# An antibody Fv against an Aeromonas winged helix-turn-helix domain

The starting design is an antibody Fv that sits along a helix and neighboring loops of its target, a winged helix-turn-helix DNA-binding domain from Aeromonas. All structures and binding changes come from computational prediction, without laboratory measurement.

Target: MKVETRVEIPAERQVKTAKKILALLATEPTLTLKEVAARIGKSTSTVERAVAVLVKAGQLRFVGPRKSGRWEVLGSGI

Starting design: VH: EVQLQQSGPVLVKPGASVKISCKASGYTFTYHNMHWVRQSNGKSLEWIGRIRPSDDDTSYKHNFKDKASLTVDKSSSTAYMELHSLTSEDSAVYYCARSNLGYWGQGTTLTVSS VL: QAVVTQESALTTSPGETVTLTCRSSTGAITDNDWVNWVQEKPDHLFTGLIAGTEVRLPGVPARFSGSLIGDKAALTITGAQTEDEAIYFCALYIGGTWVFGGGTKLTVL

A model of the two together, with the target as the first chain:
Amino acid sequence: MKVETRVEIPAERQVKTAKKILALLATEPTLTLKEVAARIGKSTSTVERAVAVLVKAGQLRFVGPRKSGRWEVLGSGI
Amino acid sequence: EVQLQQSGPVLVKPGASVKISCKASGYTFTYHNMHWVRQSNGKSLEWIGRIRPSDDDTSYKHNFKDKASLTVDKSSSTAYMELHSLTSEDSAVYYCARSNLGYWGQGTTLTVSS
Amino acid sequence: QAVVTQESALTTSPGETVTLTCRSSTGAITDNDWVNWVQEKPDHLFTGLIAGTEVRLPGVPARFSGSLIGDKAALTITGAQTEDEAIYFCALYIGGTWVFGGGTKLTVL
């Protein structure tokens, strides 16, 4: 049985992507994740995964209805 | 177009209190923190504090905790900073700045003179 | 108390590339730090340029870029223009507060 080995993304690269997401959403909280992905040159799925980590860590949450809500950047006070 | 319009210049005597306003337009007021910053006589900028308009949560730099009080009026999209017990050392230009320091008001000159 | 240090003045010419730096007394600035850049033009006209080390804010010209260089944060203007003559502040978000550098006066001659 072959165990699939996951390629680990370096911690500093994950921090850079997270910072870009937070910087954009702190300024433009109504951007969709597709728009964020286009701005930072990443796939939408990459941004979705990074956002999921930020939400779980309590650094980001979505407020309101899916199509008319906004992102809230938490804990930093920026 | 995002705009932050501050109240006009203020001249007061030592010991007074003043309240500076910052009226926001061109965005949803409750979506963004509001910061307050001052610049004294060409020196570097000093961060004073910030308020989150959605729930009135505030945070202050330690040395401004008893100097400044931050409030908002959501119905008028206006942030306020009240400065207490003024001395000549508080003479400066005071700015409001939206979250991430992206948009700034035009500044309010405060002169405290005996 | 953190002290943030910038060049006091730099001179460049139209079309040249110039880099402004920002250093923290608390140690190297890394990707774990939050650094913004702000421009001050006459008369008290402040504009945010860069957030979170490298993200350009809306409306900021593409000639402005943010990065880390060694242990410092940097603002690079690629192809400086005469209207870029201004004072540039870096700001670090440290311990729940913004700490500003002293500002760099950029002259474009």

Numbering is sequential along each chain. Binder residues are labeled heavy or light, and all others belong to the target.

The light chain covers much of the helix. Light D31 and E54 form salt bridges with K16 and K20, light T53 hydrogen-bonds to K19, and light W34 lies against K19, L22, A23 and the terminal I78. The heavy chain hydrogen-bonds around A23, A26 and T27, while heavy Y31 rests on P29, T30 and R70. Each candidate is compared with the template, the best design up to that point.

## 1. Heavy Y31F/light T53S

Heavy Y31F/light T53S leaves predicted affinity essentially unchanged, and neither substitution is carried forward. Phenylalanine covers P29, T30 and R70 as tyrosine does, and serine preserves the hydrogen bond to K19. The tyrosine hydroxyl and threonine methyl appear dispensable, at least together.

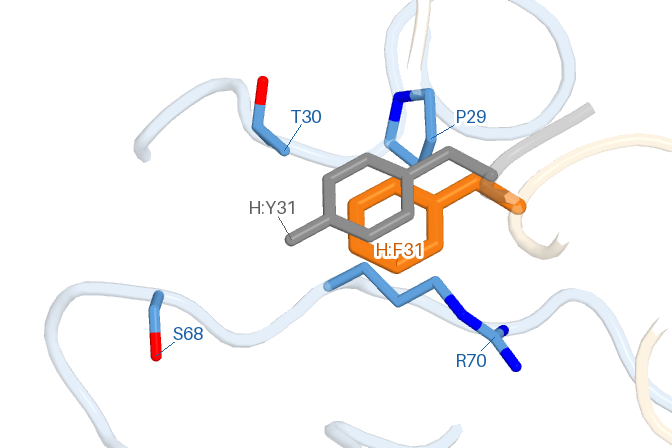
Heavy Y31F beside target P29, T30, S68 and R70, with the old side chain gray, the new one orange and target residues blue. Dashes in these pictures mark polar contacts in a single prediction; the description keeps to bonds found in a majority of the models.

## 2. Light T53W

With light T53W, predicted affinity falls sharply. The hydrogen bond to K19 disappears, and the indole only grazes K16 and K19. Light W34 also loses its packing on K19, suggesting that a bulky neighbor disturbs the arrangement around this lysine.

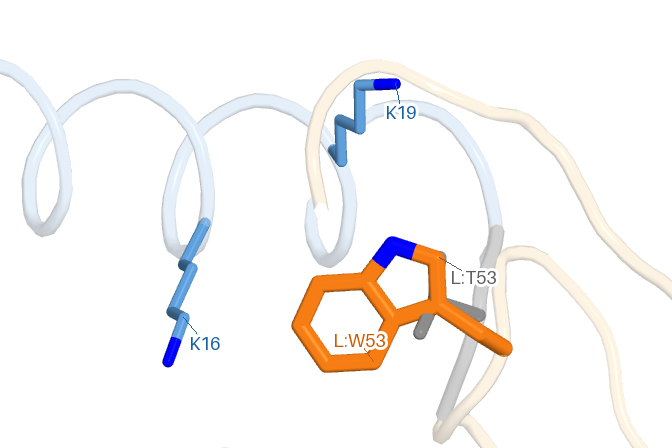
Light T53W with target K16 and K19.

## 3. Light T53P

Light T53P is predicted to weaken binding. Proline has no hydroxyl to offer K19, and the backbone of light D31 loses its bond to that lysine too. Of the replacements tried at light 53, only serine keeps the hydrogen bond, so a small hydroxyl side chain seems to suit the site.

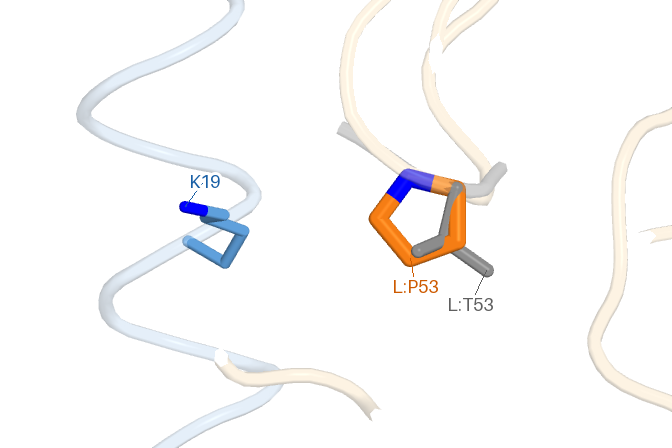
Light T53P with target K19.

## 4. Heavy Y31I

The heavy Y31I candidate is predicted to bind worse. Isoleucine reaches P29 and R70 but not T30, and heavy S99 loses its hydrogen bond to the A26 backbone. A flat aromatic ring probably spans this patch better than a branched aliphatic group.

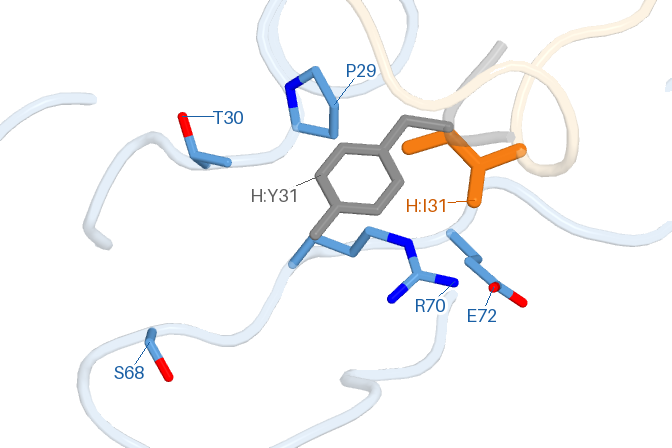
Heavy Y31I among target P29, T30, S68, R70 and E72.

## 5. Light T30S

Light T30S makes no appreciable difference to predicted binding, and the template stands. Both side chains have only marginal contact with K19, so removing the methyl group changes little at the interface.

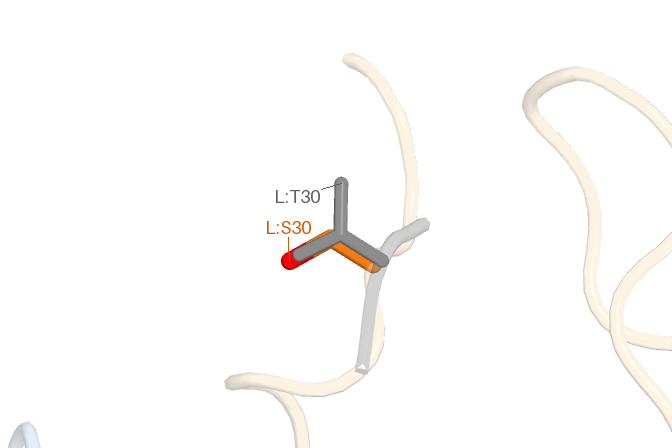
Light T30S, with no target residue near enough to be drawn.

## 6. Heavy R50Q

Heavy R50Q is predicted to strengthen binding and becomes the template. Arginine hardly reaches G77, whereas glutamine packs against S76 and hydrogen-bonds to the G77 backbone. Light W98 also bonds to that backbone and heavy S54 to E72, although light Y93 and W98 give up packing on I78, and light L57 on T27. A shorter, neutral amide may let the target's tail settle more comfortably between the chains.

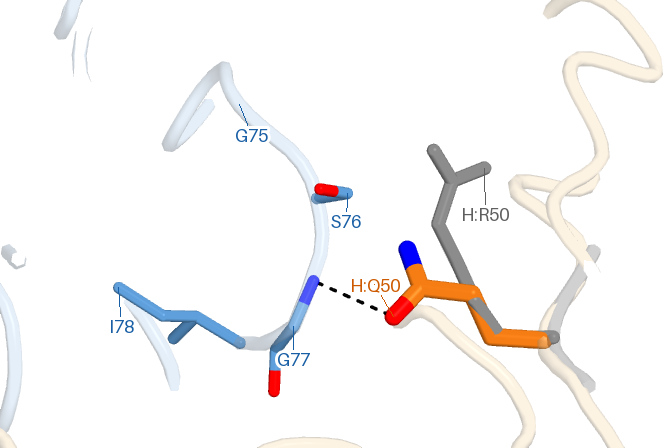
Heavy R50Q with target G75, S76, G77 and I78, the old binder superimposed on the new pose.

## 7. Light W34S

Predicted affinity falls with light W34S. In the template, tryptophan contacts M1, K19, L22, A23 and I78, while serine merely brushes K19. A new salt bridge between light E54 and K16 apparently cannot replace that broad nonpolar surface.

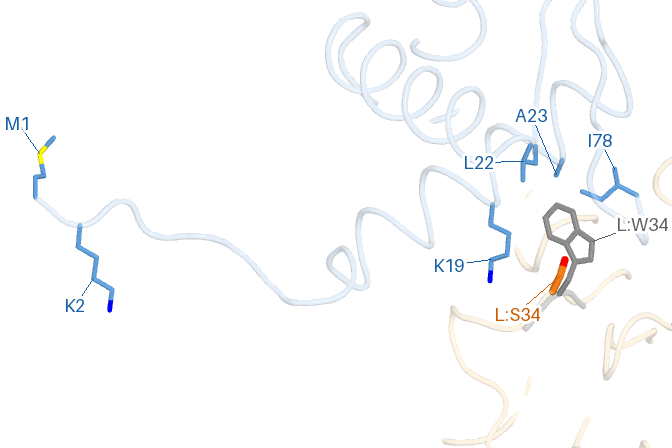
Light W34S with target M1, K2, K19, L22, A23 and I78.

## 8. Heavy N33L/light N32Y

Heavy N33L/light N32Y is computed to be favorable, and both substitutions join heavy R50Q in the template. Each replaces an asparagine that scarcely meets the target. Heavy L33 packs on G77 and I78, light Y32 packs on V15, and heavy H35 moves its hydrogen bond from the I78 backbone to that of G77. Added hydrophobic contact is a plausible explanation, but the credit cannot be divided between the two.

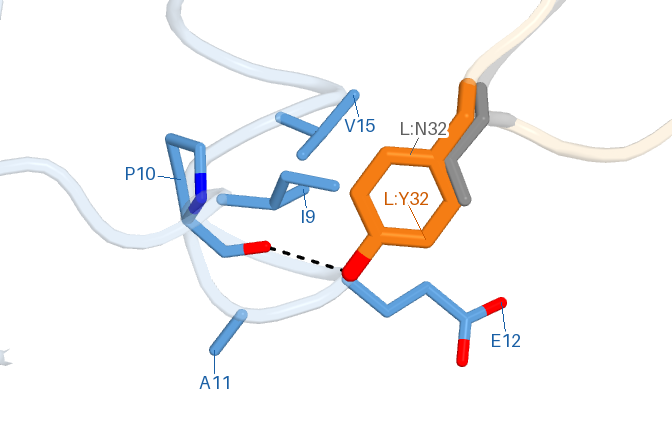
Light N32Y with target I9, P10, A11, E12 and V15.

## 9. Light W34E/light W98V

Light W34E/light W98V is predicted to bind far worse. Glutamate contacts I78 and bonds to its backbone, but abandons K19, L22 and A23 on the helix. Valine packs on I78 but cannot supply the indole's hydrogen bond to G77, and heavy L33 loses its hold on the tail. Either tryptophan's removal could contribute.

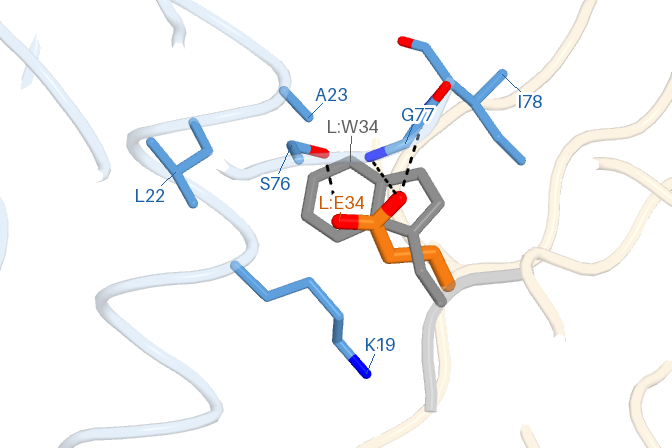
Light W34E with target K19, L22, A23, S76, G77 and I78.

## 10. Light D33N

Light D33N is computed to be strongly unfavorable. Its backbone hydrogen bond to K19 survives, so the local contacts do not explain the result. Farther away, heavy Y31 loses T30 and heavy R98 loses its bond to the T27 backbone. The aspartate's charge may complement the lysine-rich helix or help shape its own loop.

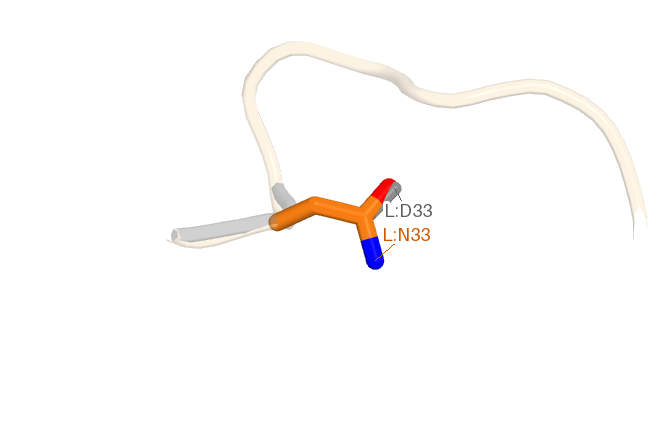
Light D33N, with no target residue within drawing distance.

## 11. Heavy L33P

For heavy L33P, predicted affinity falls. Leucine's packing on G77 and I78 dwindles to a faint contact with I78, although heavy H35 gains a bond to the I78 backbone. Proline probably lacks the reach to cover the tail, and it may also constrain the loop.

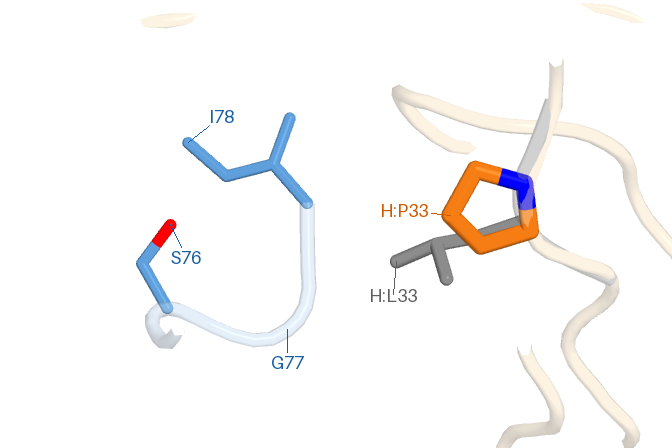
Heavy L33P with target S76, G77 and I78.

## 12. Heavy Y31E/light A51V

Heavy Y31E/light A51V is predicted to weaken binding greatly. Glutamate forms a salt bridge with R70 but leaves P29 and T30, while valine, in the framework, gains packing on A23. Heavy H35 and light W98 stop packing on G77, and heavy S54 loses its bond to E72. The outcome fits an aromatic preference at heavy 31, though the valine could also be responsible.

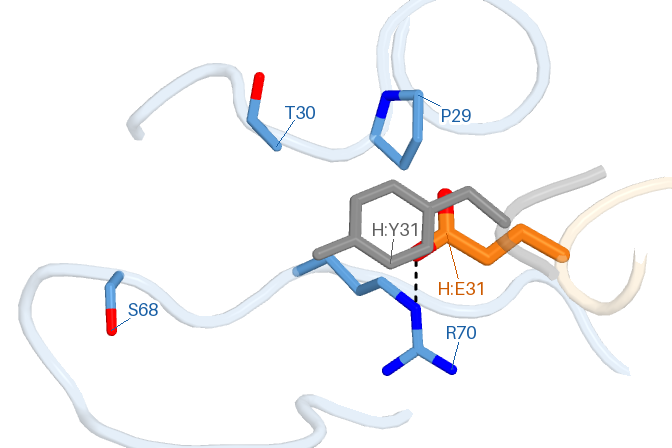
Heavy Y31E with target P29, T30, S68 and R70.

## 13. Heavy L33S/heavy R98K

Predicted affinity falls steeply with heavy L33S/heavy R98K. Serine, like proline, gives up the packing on G77 and I78. Lysine keeps arginine's charge but not its hydrogen bond to the T27 backbone. New contacts between heavy Q50 and G77 do not appear to compensate, and the two losses cannot be separated.

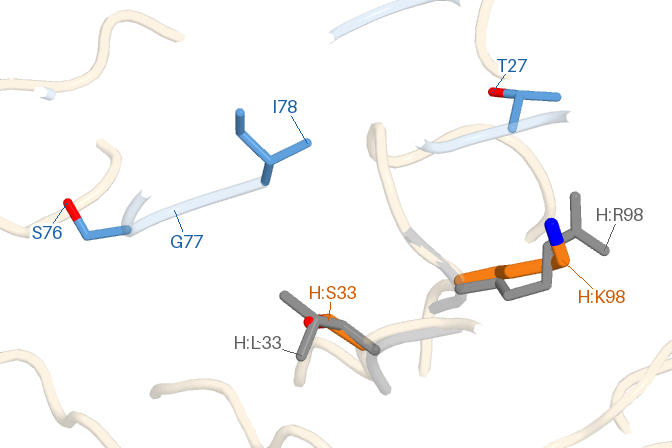
Heavy L33S/heavy R98K with target T27, S76, G77 and I78.

## 14. Light W34S

Applied to the template that now includes heavy L33 and light Y32, light W34S is again predicted to bind worse. Packing on K19, L22, A23 and I78 gives way to glancing contacts with K19 and G77, and heavy L33 and H35 loosen their hold on G77. The added packing elsewhere does not seem to make tryptophan redundant.

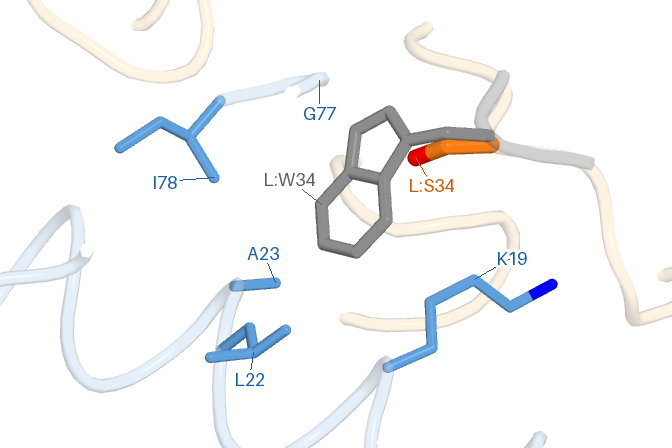
Light W34S with target K19, L22, A23, G77 and I78.

## 15. Light W34L

Light W34L is computed to be highly unfavorable. Leucine retains K19 and I78 but misses L22 and A23, and light D31 loses its salt bridge with K16. Every replacement tried here gives up L22 and A23, suggesting that the indole's breadth matters beyond hydrophobicity alone. The contacts leave unclear why leucine fares worse than serine.

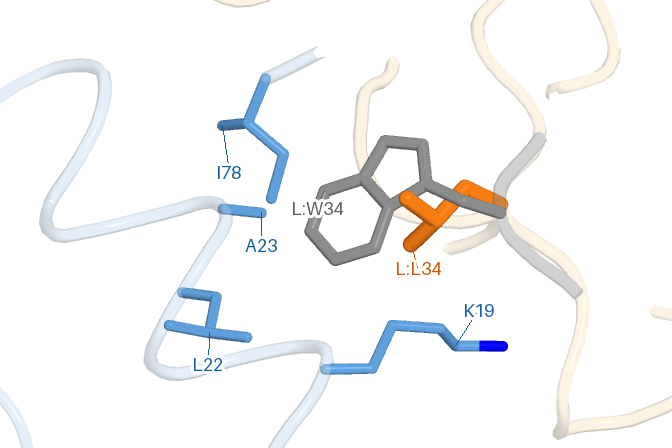
Light W34L with target K19, L22, A23 and I78.

## The resulting design

Candidate 8 is the best overall, carrying heavy R50Q/heavy N33L/light N32Y. It is predicted to bind better than the starting design, and its interface is modeled with confidence. Heavy Q50 no longer makes clear contact in this model, so its benefit may owe something to removing the arginine.

Final design: VH: EVQLQQSGPVLVKPGASVKISCKASGYTFTYHLMHWVRQSNGKSLEWIGQIRPSDDDTSYKHNFKDKASLTVDKSSSTAYMELHSLTSEDSAVYYCARSNLGYWGQGTTLTVSS VL: QAVVTQESALTTSPGETVTLTCRSSTGAITDYDWVNWVQEKPDHLFTGLIAGTEVRLPGVPARFSGSLIGDKAALTITGAQTEDEAIYFCALYIGGTWVFGGGTKLTVL

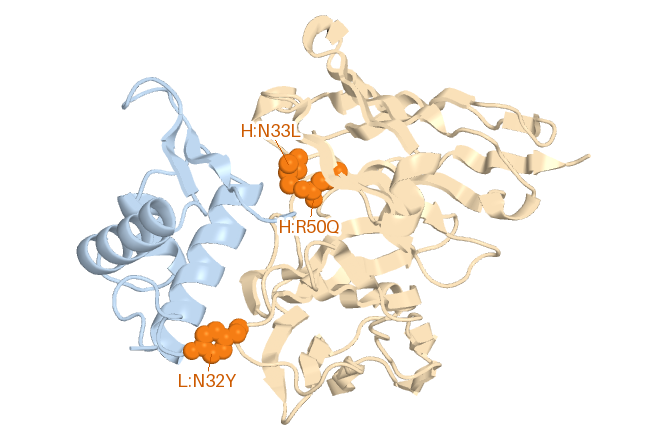
The whole final complex, with the target pale blue, the binder pale orange and side chains that differ from the start as orange spheres.

## What the target wants from a binder

Along the helix, the predictions favor tryptophan at light 34, bridging L22 and A23 to I78, a small hydroxyl at light 53 for K19, and aspartate at light 33. At the helix end they favor an aromatic ring at heavy 31 over P29, T30 and R70. Hydrogen bonds from heavy R98, S99 and N100 and the salt bridge from light D31 to K16 also persist, though none is tested alone.

At the tail, the predictions favor glutamine over arginine at heavy 50 and leucine at heavy 33, with heavy H35 and light W98 bonding to the G77 backbone. Tyrosine at light 32 covers V15, but its support comes only from a paired substitution.

The changes computed to be unfavorable include shrinking light W34, placing tryptophan or proline at light 53, swapping light D33 for its amide, and giving up the ring at heavy 31 or the leucine's reach at heavy 33.